Side-chain swaps in an antibody Fv against Tenascin-X-like

The target is Tenascin-X-like from Boreoeutheria, possibly a single domain of it.

Target sequence: MTTEAPSITAPEPPTKPRLGELTVTDATPDSLHLSWTVPEGQFDHFLVQYKNGDGQPKAVRVPGYEGGVTVSGLQPDHKYKMNLYGFHGGQRVGPVSAIG

Starting Fv, numbered sequentially along each chain: VH: QVQLQQSDAELVKPGASVKISCKASGYTFTDYEMHWVKQKPEQGLEWIGYIIPEDGFTKYNEKFKGKATLTADKSSSTAYMQLNSLTSEDSAVYFCKMGLYLYWGQGTTLTVSS VL: DIVMTQSQKFMSTSLGNRVSVTCKASQNIIIFLAWFQQKPGQSPKTLIYSITKRLSGVPDRFTGSGSGTDFTLTINNVQSEDLAEYFCQQGKTDPPTFGGGTKLEIK

Predicted starting complex, target first:
Amino acid sequence: MTTEAPSITAPEPPTKPRLGELTVTDATPDSLHLSWTVPEGQFDHFLVQYKNGDGQPKAVRVPGYEGGVTVSGLQPDHKYKMNLYGFHGGQRVGPVSAIG
Amino acid sequence: QVQLQQSDAELVKPGASVKISCKASGYTFTDYEMHWVKQKPEQGLEWIGYIIPEDGFTKYNEKFKGKATLTADKSSSTAYMQLNSLTSEDSAVYFCKMGLYLYWGQGTTLTVSS
Amino acid sequence: DIVMTQSQKFMSTSLGNRVSVTCKASQNIIIFLAWFQQKPGQSPKTLIYSITKRLSGVPDRFTGSGSGTDFTLTINNVQSEDLAEYFCQQGKTDPPTFGGGTKLEIK
Repeated sequence: MTTEAPSITAPEPPTKPRLGELTVTDATPDSLHLSWTVPEGQFDHFLVQYKNGDGQPKAVRVPGYEGGVTVSGLQPDHKYKMNLYGFHGGQRVGPVSAIG
Repeated sequence: QVQLQQSDAELVKPGASVKISCKASGYTFTDYEMHWVKQKPEQGLEWIGYIIPEDGFTKYNEKFKGKATLTADKSSSTAYMQLNSLTSEDSAVYFCKMGLYLYWGQGTTLTVSS
Repeated sequence: DIVMTQSQKFMSTSLGNRVSVTCKASQNIIIFLAWFQQKPGQSPKTLIYSITKRLSGVPDRFTGSGSGTDFTLTINNVQSEDLAEYFCQQGKTDPPTFGGGTKLEIK
């Protein structure tokens, strides 16, 4: 046992988790699959934000144990800027972005 | 310690507009969403919308589009909600809330009376 | 919109007892369930988010459980200061929606 006082504990998790690269895969005419990594720490959940072709904001929430999501109901031939945020204790990390 | 200090109660006439403020302290204002919630007496809570202060992104409950406008001032760590074309149905207590779940402001009572 | 239902509007108990407040979602909300406490004349206070996670400073006699569509807030060893109304909220799908509330009375 390392003689660690209560104020000096076993390895502390990082104070702020890190959000890795967001990639777009498996595009179909009306859907995109998003994948991402978490190189450091853990998030409680994620939020994917984008705007439809009419400018209407959309958001999809994803549990922190997932590393991807399929976004459906998309317009064919429209490019979407996808923003990904991670949340840890309510604190927002990001965005990381991709276009698909 | 986190504190959300809202502006004082308002008594206004129908048709007017009001702007409610929510000054944040004790945390990094731009790291969190700011949400707004309506509570009528003896009724439940209704979500109005949120703003991301860092870039100004907003999302609204459809019921409040055209009624509410959310803004934020990063330099003063203050979020604002403007309510337009007021009617008696807008009489309520309005809360700002840090993030989806975290800390609530003390509330601002709005009374719309002829 | 996802409807959140708290079927018991009123509950009554005695000091030291254990009570359970229930909440049912109209569809699966995964982990996106929170509980709030609102004492008379005060703003709401968050107790639990993500079904089971207590916010800092919330006594451990408050516990959350459930999954999918059925959720429970349990208050162990009820204290006099627990006289309040309790609301659930889903955060999976916008707009976030709240239950109608359960008022806890202490005899």

Every structure here, and every verdict on whether a swap strengthens, weakens or maintains binding, comes from computation rather than measurement.

1. What happens with methionine in place of both heavy-chain Glu33 and light-chain Asp94? Predicted affinity falls steeply, so the starting design remains the baseline. There, Glu33 in CDR-H1 rests against the target's Phe87, and Asp94 in CDR-L3 forms a salt bridge with its Arg61. The mutant cannot be placed reliably on the target. Uncharged methionine cannot make that bridge, a plausible cause, though either swap could be responsible.

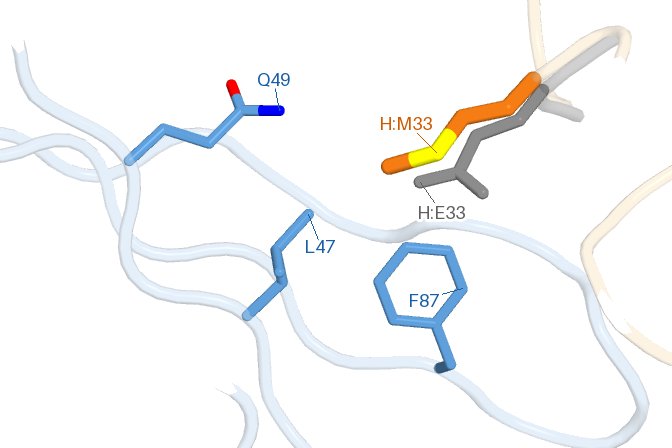
Methionine in place of heavy-chain Glu33, laid onto the earlier pose near target Leu47, Gln49 and Phe87, with the old side chain gray, the new orange and target residues blue. Only one of the repeated predictions is pictured each time, with dashes for its possible hydrogen bonds; the description keeps to bonds found in a majority of the models.

2. How does the Fv fare with glutamate in place of heavy-chain Ile52 and phenylalanine in place of light-chain Lys92? It comes out behind in the prediction and binds in a different orientation. Ile52 in CDR-H2 lies against the target's Tyr85 and Arg92, whereas glutamate only grazes its Gly94 and Pro95. In CDR-L3, Lys92 merely brushes target Arg61, while phenylalanine meets Leu47 and Ala59 and makes a backbone hydrogen bond to Gln49. The new arrangement apparently does not repay what is lost.

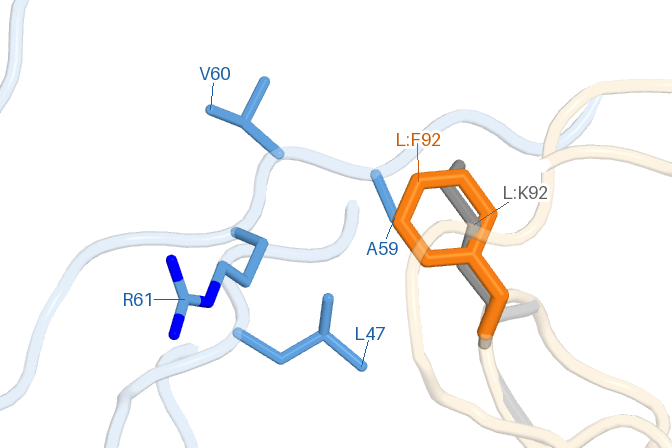
Phenylalanine in place of light-chain Lys92 near target Leu47, Ala59, Val60 and Arg61, with the old binder laid onto the new pose.

3. What about serine in place of heavy-chain Thr58 and alanine in place of light-chain Ile30? Predicted affinity rises, and this mutant becomes the baseline. Position 58 in CDR-H2 skims the target's Pro57 with either side chain. In CDR-L1, Ile30 sits against target Pro63, while the smaller alanine only brushes Pro63 and Tyr65. Heavy-chain Leu102 also loosens from target Gly90. These lighter contacts do not explain the gain.

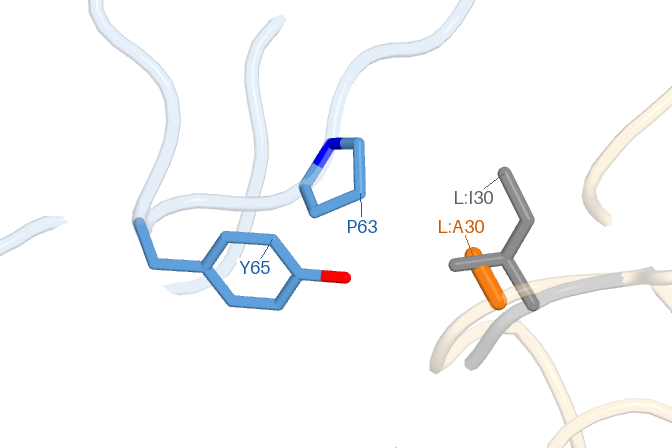
Alanine in place of light-chain Ile30, beside target Pro63 and Tyr65.

4. What follows from asparagine in place of heavy-chain Phe57 and leucine in place of light-chain Phe32? The pair is predicted to diminish binding sharply. Phe57 in CDR-H2 covers the target's Gln49 and Pro57, and Phe32 in CDR-L1 nestles among its His45, Arg61, Val62 and Pro63. With both rings gone, no dependable binding arrangement emerges. Flat aromatic faces suit proline rings and arginine side chains, and the smaller replacements probably cannot cover the same surface.

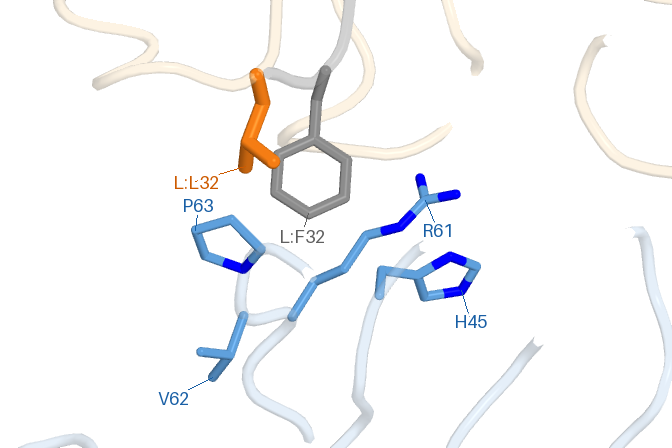
Leucine in place of light-chain Phe32, with target His45, Arg61, Val62 and Pro63.

5. Where do isoleucine in place of light-chain Phe32 and glycine in place of light-chain Ser56 leave the design? They leave it behind the baseline in the prediction. Of the ring's partners on the target, isoleucine keeps only His45. Light-chain Ile31 gives up target Pro63 as Ala30 settles against it, and light-chain Gly91 loses its backbone hydrogen bond to target Arg61. Position 56 in CDR-L2 has no lasting contact either way, so the missing ring is the likelier cause.

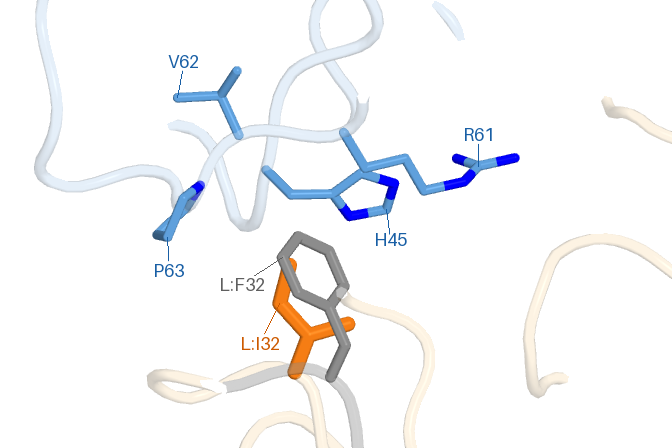
Isoleucine in place of light-chain Phe32, with target His45, Arg61, Val62 and Pro63.

6. What is the effect of threonine in place of heavy-chain Asp31 and asparagine in place of heavy-chain Tyr50? Predicted affinity falls. Threonine preserves the hold of CDR-H1 on the target's Gln91 and Arg92 backbone, but the short asparagine in CDR-H2 drops the tyrosine's hydrogen bond to target Gln49. The Fv shifts, and heavy-chain Glu33 and Asp55 gain salt bridges to target Arg61 and Arg92, respectively. These seem not to offset the losses, which include heavy-chain Phe57 leaving target Pro57.

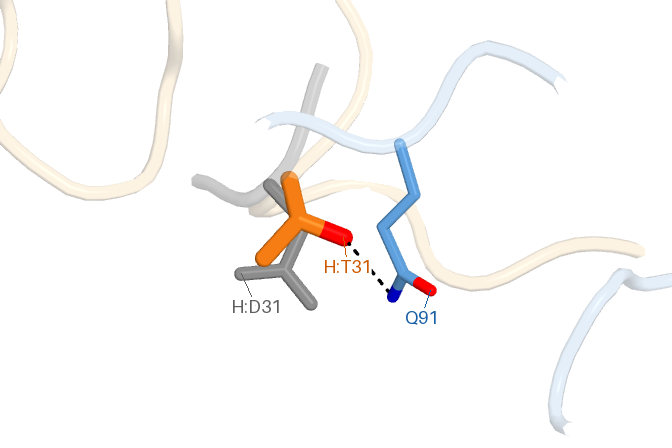
Threonine in place of heavy-chain Asp31, beside target Gln91.

7. How about tryptophan in place of heavy-chain Tyr103 and leucine in place of light-chain Gly91? This mutant comes out behind in the prediction. Neither ring at position 103 in CDR-H3 engages the target steadily. In CDR-L3, the glycine's backbone hydrogen bond to target Arg61 dwindles to a glancing touch, and that arginine trades its salt bridge with light-chain Asp94 for one with heavy-chain Glu33. A bulky side chain may disturb how the loop receives Arg61.

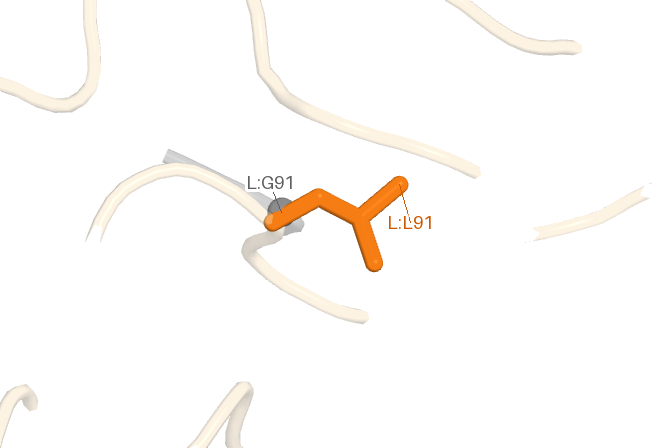
Leucine in place of light-chain Gly91, with no target residue close enough to be drawn.

8. What comes of glutamate in place of heavy-chain Ile52, this time with glycine in place of heavy-chain Leu102? Predicted affinity holds about level, and the baseline stays. Glutamate keeps the isoleucine's contact with target Arg92, adding a salt bridge to it and a hydrogen bond to target Gln49. Glycine gives up the leucine's faint touch on the target's Gly89–Gly90 loop, and heavy-chain Thr30 loses its backbone hydrogen bond to Arg92. Gains and losses may cancel, and glutamate alone seems unlikely to explain mutant 2.

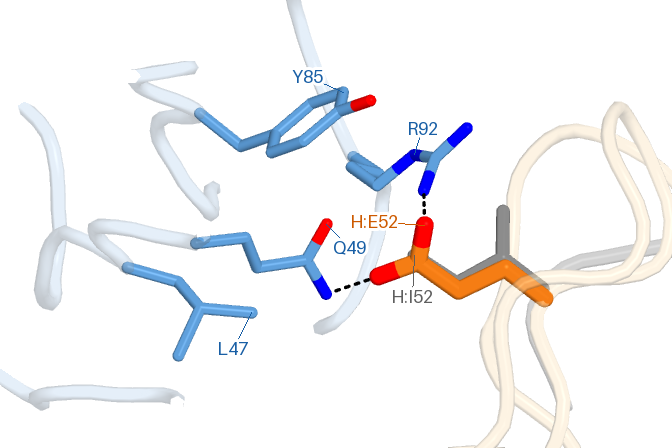
Glutamate in place of heavy-chain Ile52, with target Leu47, Gln49, Tyr85 and Arg92.

9. What do aspartate in place of heavy-chain Glu33 and tyrosine in place of heavy-chain Leu102 do? Together they are predicted to boost binding, and both pass into the new baseline. The shorter acid still touches target Phe87 and now forms a salt bridge with target Arg92. In CDR-H3, tyrosine lies against the target's Gly89 and Gly90, which leucine only skimmed, and hydrogen-bonds to the Gly90 backbone. Glycines leave their backbone exposed to a flat ring with a polar tip, so both swaps may contribute.

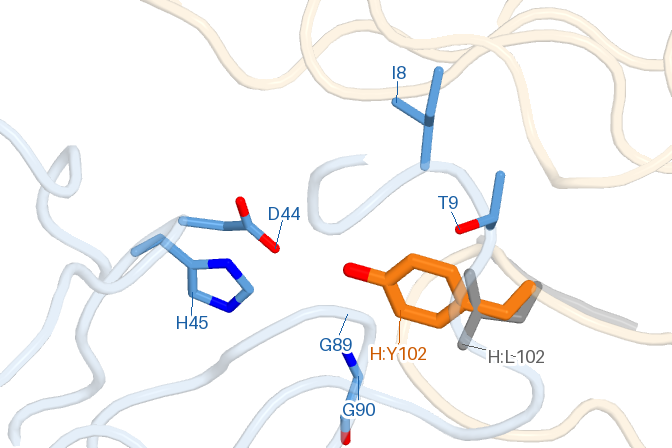
Tyrosine in place of heavy-chain Leu102, with target Asp44, His45, Gly89 and Gly90 among the residues drawn.

10. What happens with glutamate in place of heavy-chain Asp31 and leucine in place of heavy-chain Ile52? Predicted affinity falls, although both swaps are conservative. The longer acid retains the contacts with target Gln91 and Arg92 and reaches target Lys16 for a salt bridge. Leucine stays against Arg92 but leaves target Tyr85. The contacts give no clear reason for the decline, and they show that an added salt bridge does not guarantee a better prediction.

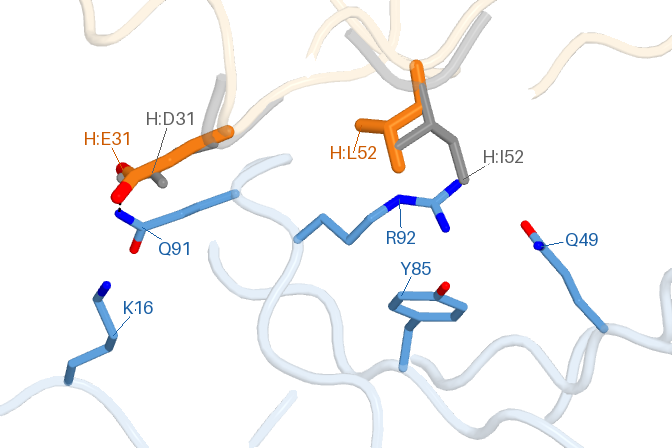
Glutamate and leucine in place of heavy-chain Asp31 and Ile52, with target Lys16, Tyr85, Gln91 and Arg92 among the residues drawn.

11. How does the design respond to arginine in place of heavy-chain Asp31, tyrosine in place of heavy-chain Ile52 and arginine in place of light-chain Lys53? It comes out ahead in the prediction, and all three join the baseline. As the Fv shifts, Arg31 trades the hydrogen bond to target Gln91 for new ones to the backbone of target Arg92 and Gly94. Tyr52 lies against Arg92 without Tyr85, and Arg53 in CDR-L2 preserves the salt bridge to target Asp44. Heavy-chain Thr30 and Asp33 let go of target Arg92 and Phe87, respectively. Arginine's long reach to backbone oxygens may help, but no swap is tested alone.

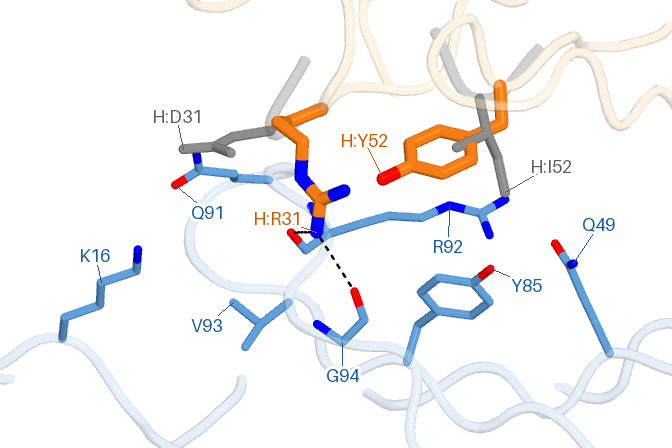
Arginine and tyrosine in place of heavy-chain Asp31 and Ile52, with target Gln91, Arg92, Val93 and Gly94 among the residues drawn.

12. What about glutamate in place of heavy-chain Asp33 and isoleucine in place of heavy-chain Leu100? These swaps are predicted to diminish binding. Aspartate pairs only with target Arg92, whereas glutamate also bridges to Arg61 and touches Phe87. In CDR-H3, isoleucine hardly meets Arg61, which leucine presses against. The Fv shifts, and light-chain Gly91 and Asp94 both lose their bonds to Arg61. The longer acid may draw that arginine away from the light chain, or isoleucine may support it poorly.

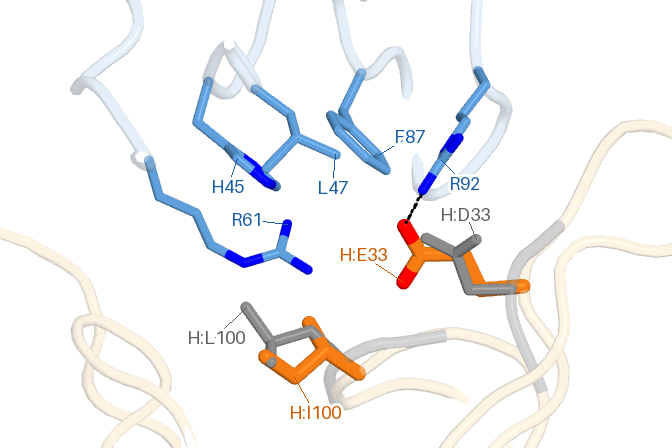
Glutamate and isoleucine in place of heavy-chain Asp33 and Leu100, with target Arg61, Phe87 and Arg92 among the residues drawn.

13. What results from glutamine in place of heavy-chain Arg31 and tryptophan in place of heavy-chain Tyr52? Predicted affinity falls a long way. Glutamine still rests on target Gln91, but the hydrogen bonds to the backbone of target Arg92 and Gly94 vanish. Tryptophan keeps Arg92 and adds target Phe87, while the Fv shifts and heavy-chain Tyr102 leaves target Gly89. Losing the backbone anchor probably matters, though the larger ring could be what dislodges it.

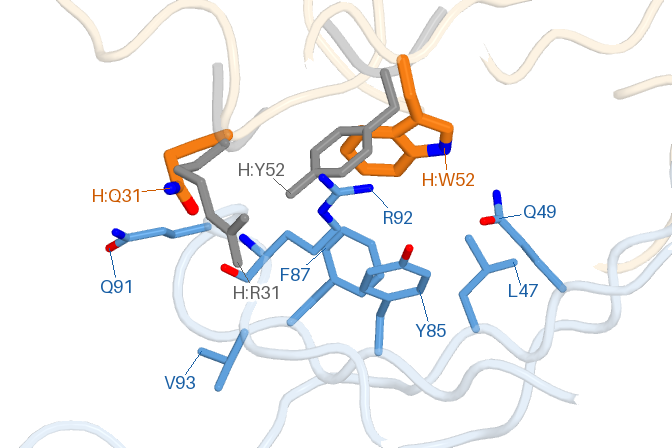
Glutamine and tryptophan in place of heavy-chain Arg31 and Tyr52, with target Phe87, Gln91 and Arg92 among the residues drawn.

14. How does lysine in place of both heavy-chain Asp55 and heavy-chain Phe57 turn out? The mutant comes out far behind in the prediction. Position 55 only grazes target Tyr85 with either residue. Lys57 abandons the ring's contacts with target Gln49 and Pro57, and nearby heavy-chain Lys59 detaches from target Lys58 and Ala59. The lost ring is a likely cause, and added positive charge may suit this lysine- and arginine-bearing face poorly.

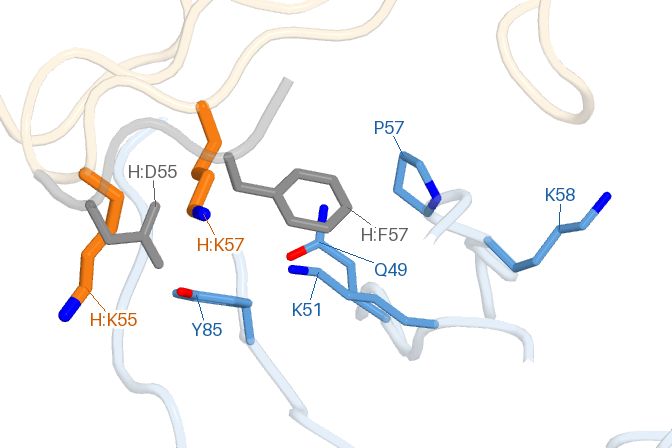
Lysine in place of heavy-chain Asp55 and Phe57, with target Gln49, Lys51, Pro57, Lys58 and Tyr85.

15. What do aspartate in place of Tyr52, tryptophan in place of Phe57 and tyrosine in place of Leu100, all heavy-chain, produce? They are predicted to diminish binding greatly. Each keeps its predecessor's partners, with Asp52 adding a salt bridge to target Arg92 and Tyr100 a hydrogen bond to target Arg61. Yet the Fv shifts, heavy-chain Arg31 loses the hydrogen bonds it gained in mutant 11, and light-chain Gly91 loses its bond to Arg61. The bulkier rings may push the Fv off these anchors.

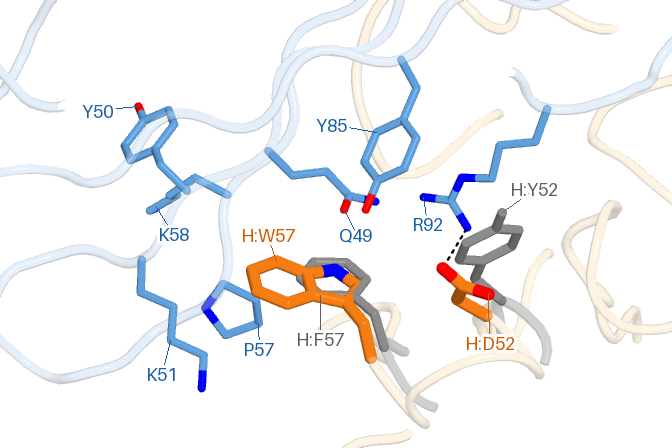
Aspartate and tryptophan in place of heavy-chain Tyr52 and Phe57, with target Gln49, Pro57 and Arg92 among the residues drawn.

16. What happens with tyrosine in place of heavy-chain His35, valine in place of heavy-chain Phe57 and proline in place of light-chain Arg53? Predicted affinity falls sharply, and the Fv has no trustworthy placement. In the baseline, His35 in CDR-H1 just brushes target Arg61, Phe57 covers target Gln49 and Pro57, and Arg53 pairs with target Asp44. Tyrosine may crowd the interface, valine offers less surface, and proline removes the charge, but their effects cannot be separated.

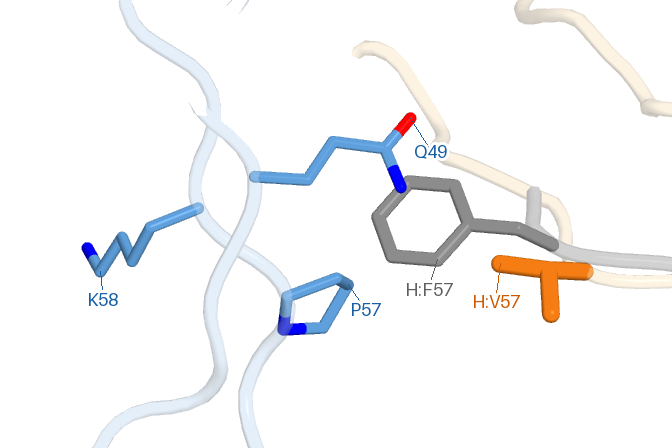
Valine in place of heavy-chain Phe57, laid onto the earlier pose near target Gln49, Pro57 and Lys58.

The best design overall is mutant 11, which includes the swaps of mutants 3 and 9. It comes out far ahead of the start in the prediction, with a confidently modelled interface.

Final Fv: VH: QVQLQQSDAELVKPGASVKISCKASGYTFTRYDMHWVKQKPEQGLEWIGYIYPEDGFSKYNEKFKGKATLTADKSSSTAYMQLNSLTSEDSAVYFCKMGLYYYWGQGTTLTVSS VL: DIVMTQSQKFMSTSLGNRVSVTCKASQNIAIFLAWFQQKPGQSPKTLIYSITRRLSGVPDRFTGSGSGTDFTLTINNVQSEDLAEYFCQQGKTDPPTFGGGTKLEIK

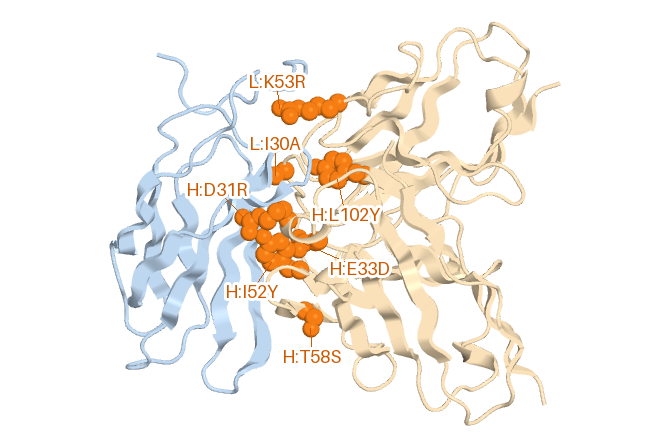
The whole final complex, with the target pale blue, the binder pale orange and the side chains that differ from the start as orange spheres.

What does this target want from a binder? The predictions favor a close fit around two arginines on its strands, although swaps made in groups leave individual credit uncertain. At target Arg61, they favor light-chain Phe32 and heavy-chain Leu100 for packing, light-chain Asp94 for charge, and the backbone of light-chain Gly91 for a hydrogen bond. At target Arg92, they favor a short acid at heavy-chain 33, tyrosine at heavy-chain 52, and arginine at heavy-chain 31 to grip the target's backbone. Around these sites, they favor heavy-chain Phe57 over target Pro57, heavy-chain Tyr102 against the target's glycine loop, and a positive side chain at light-chain 53 facing target Asp44.

The predictions argue against replacing either phenylalanine, adding bulk at light-chain 91, or seeking extra side-chain contacts at the expense of the hydrogen bonds that involve either chain's backbone at target Arg61 and Arg92.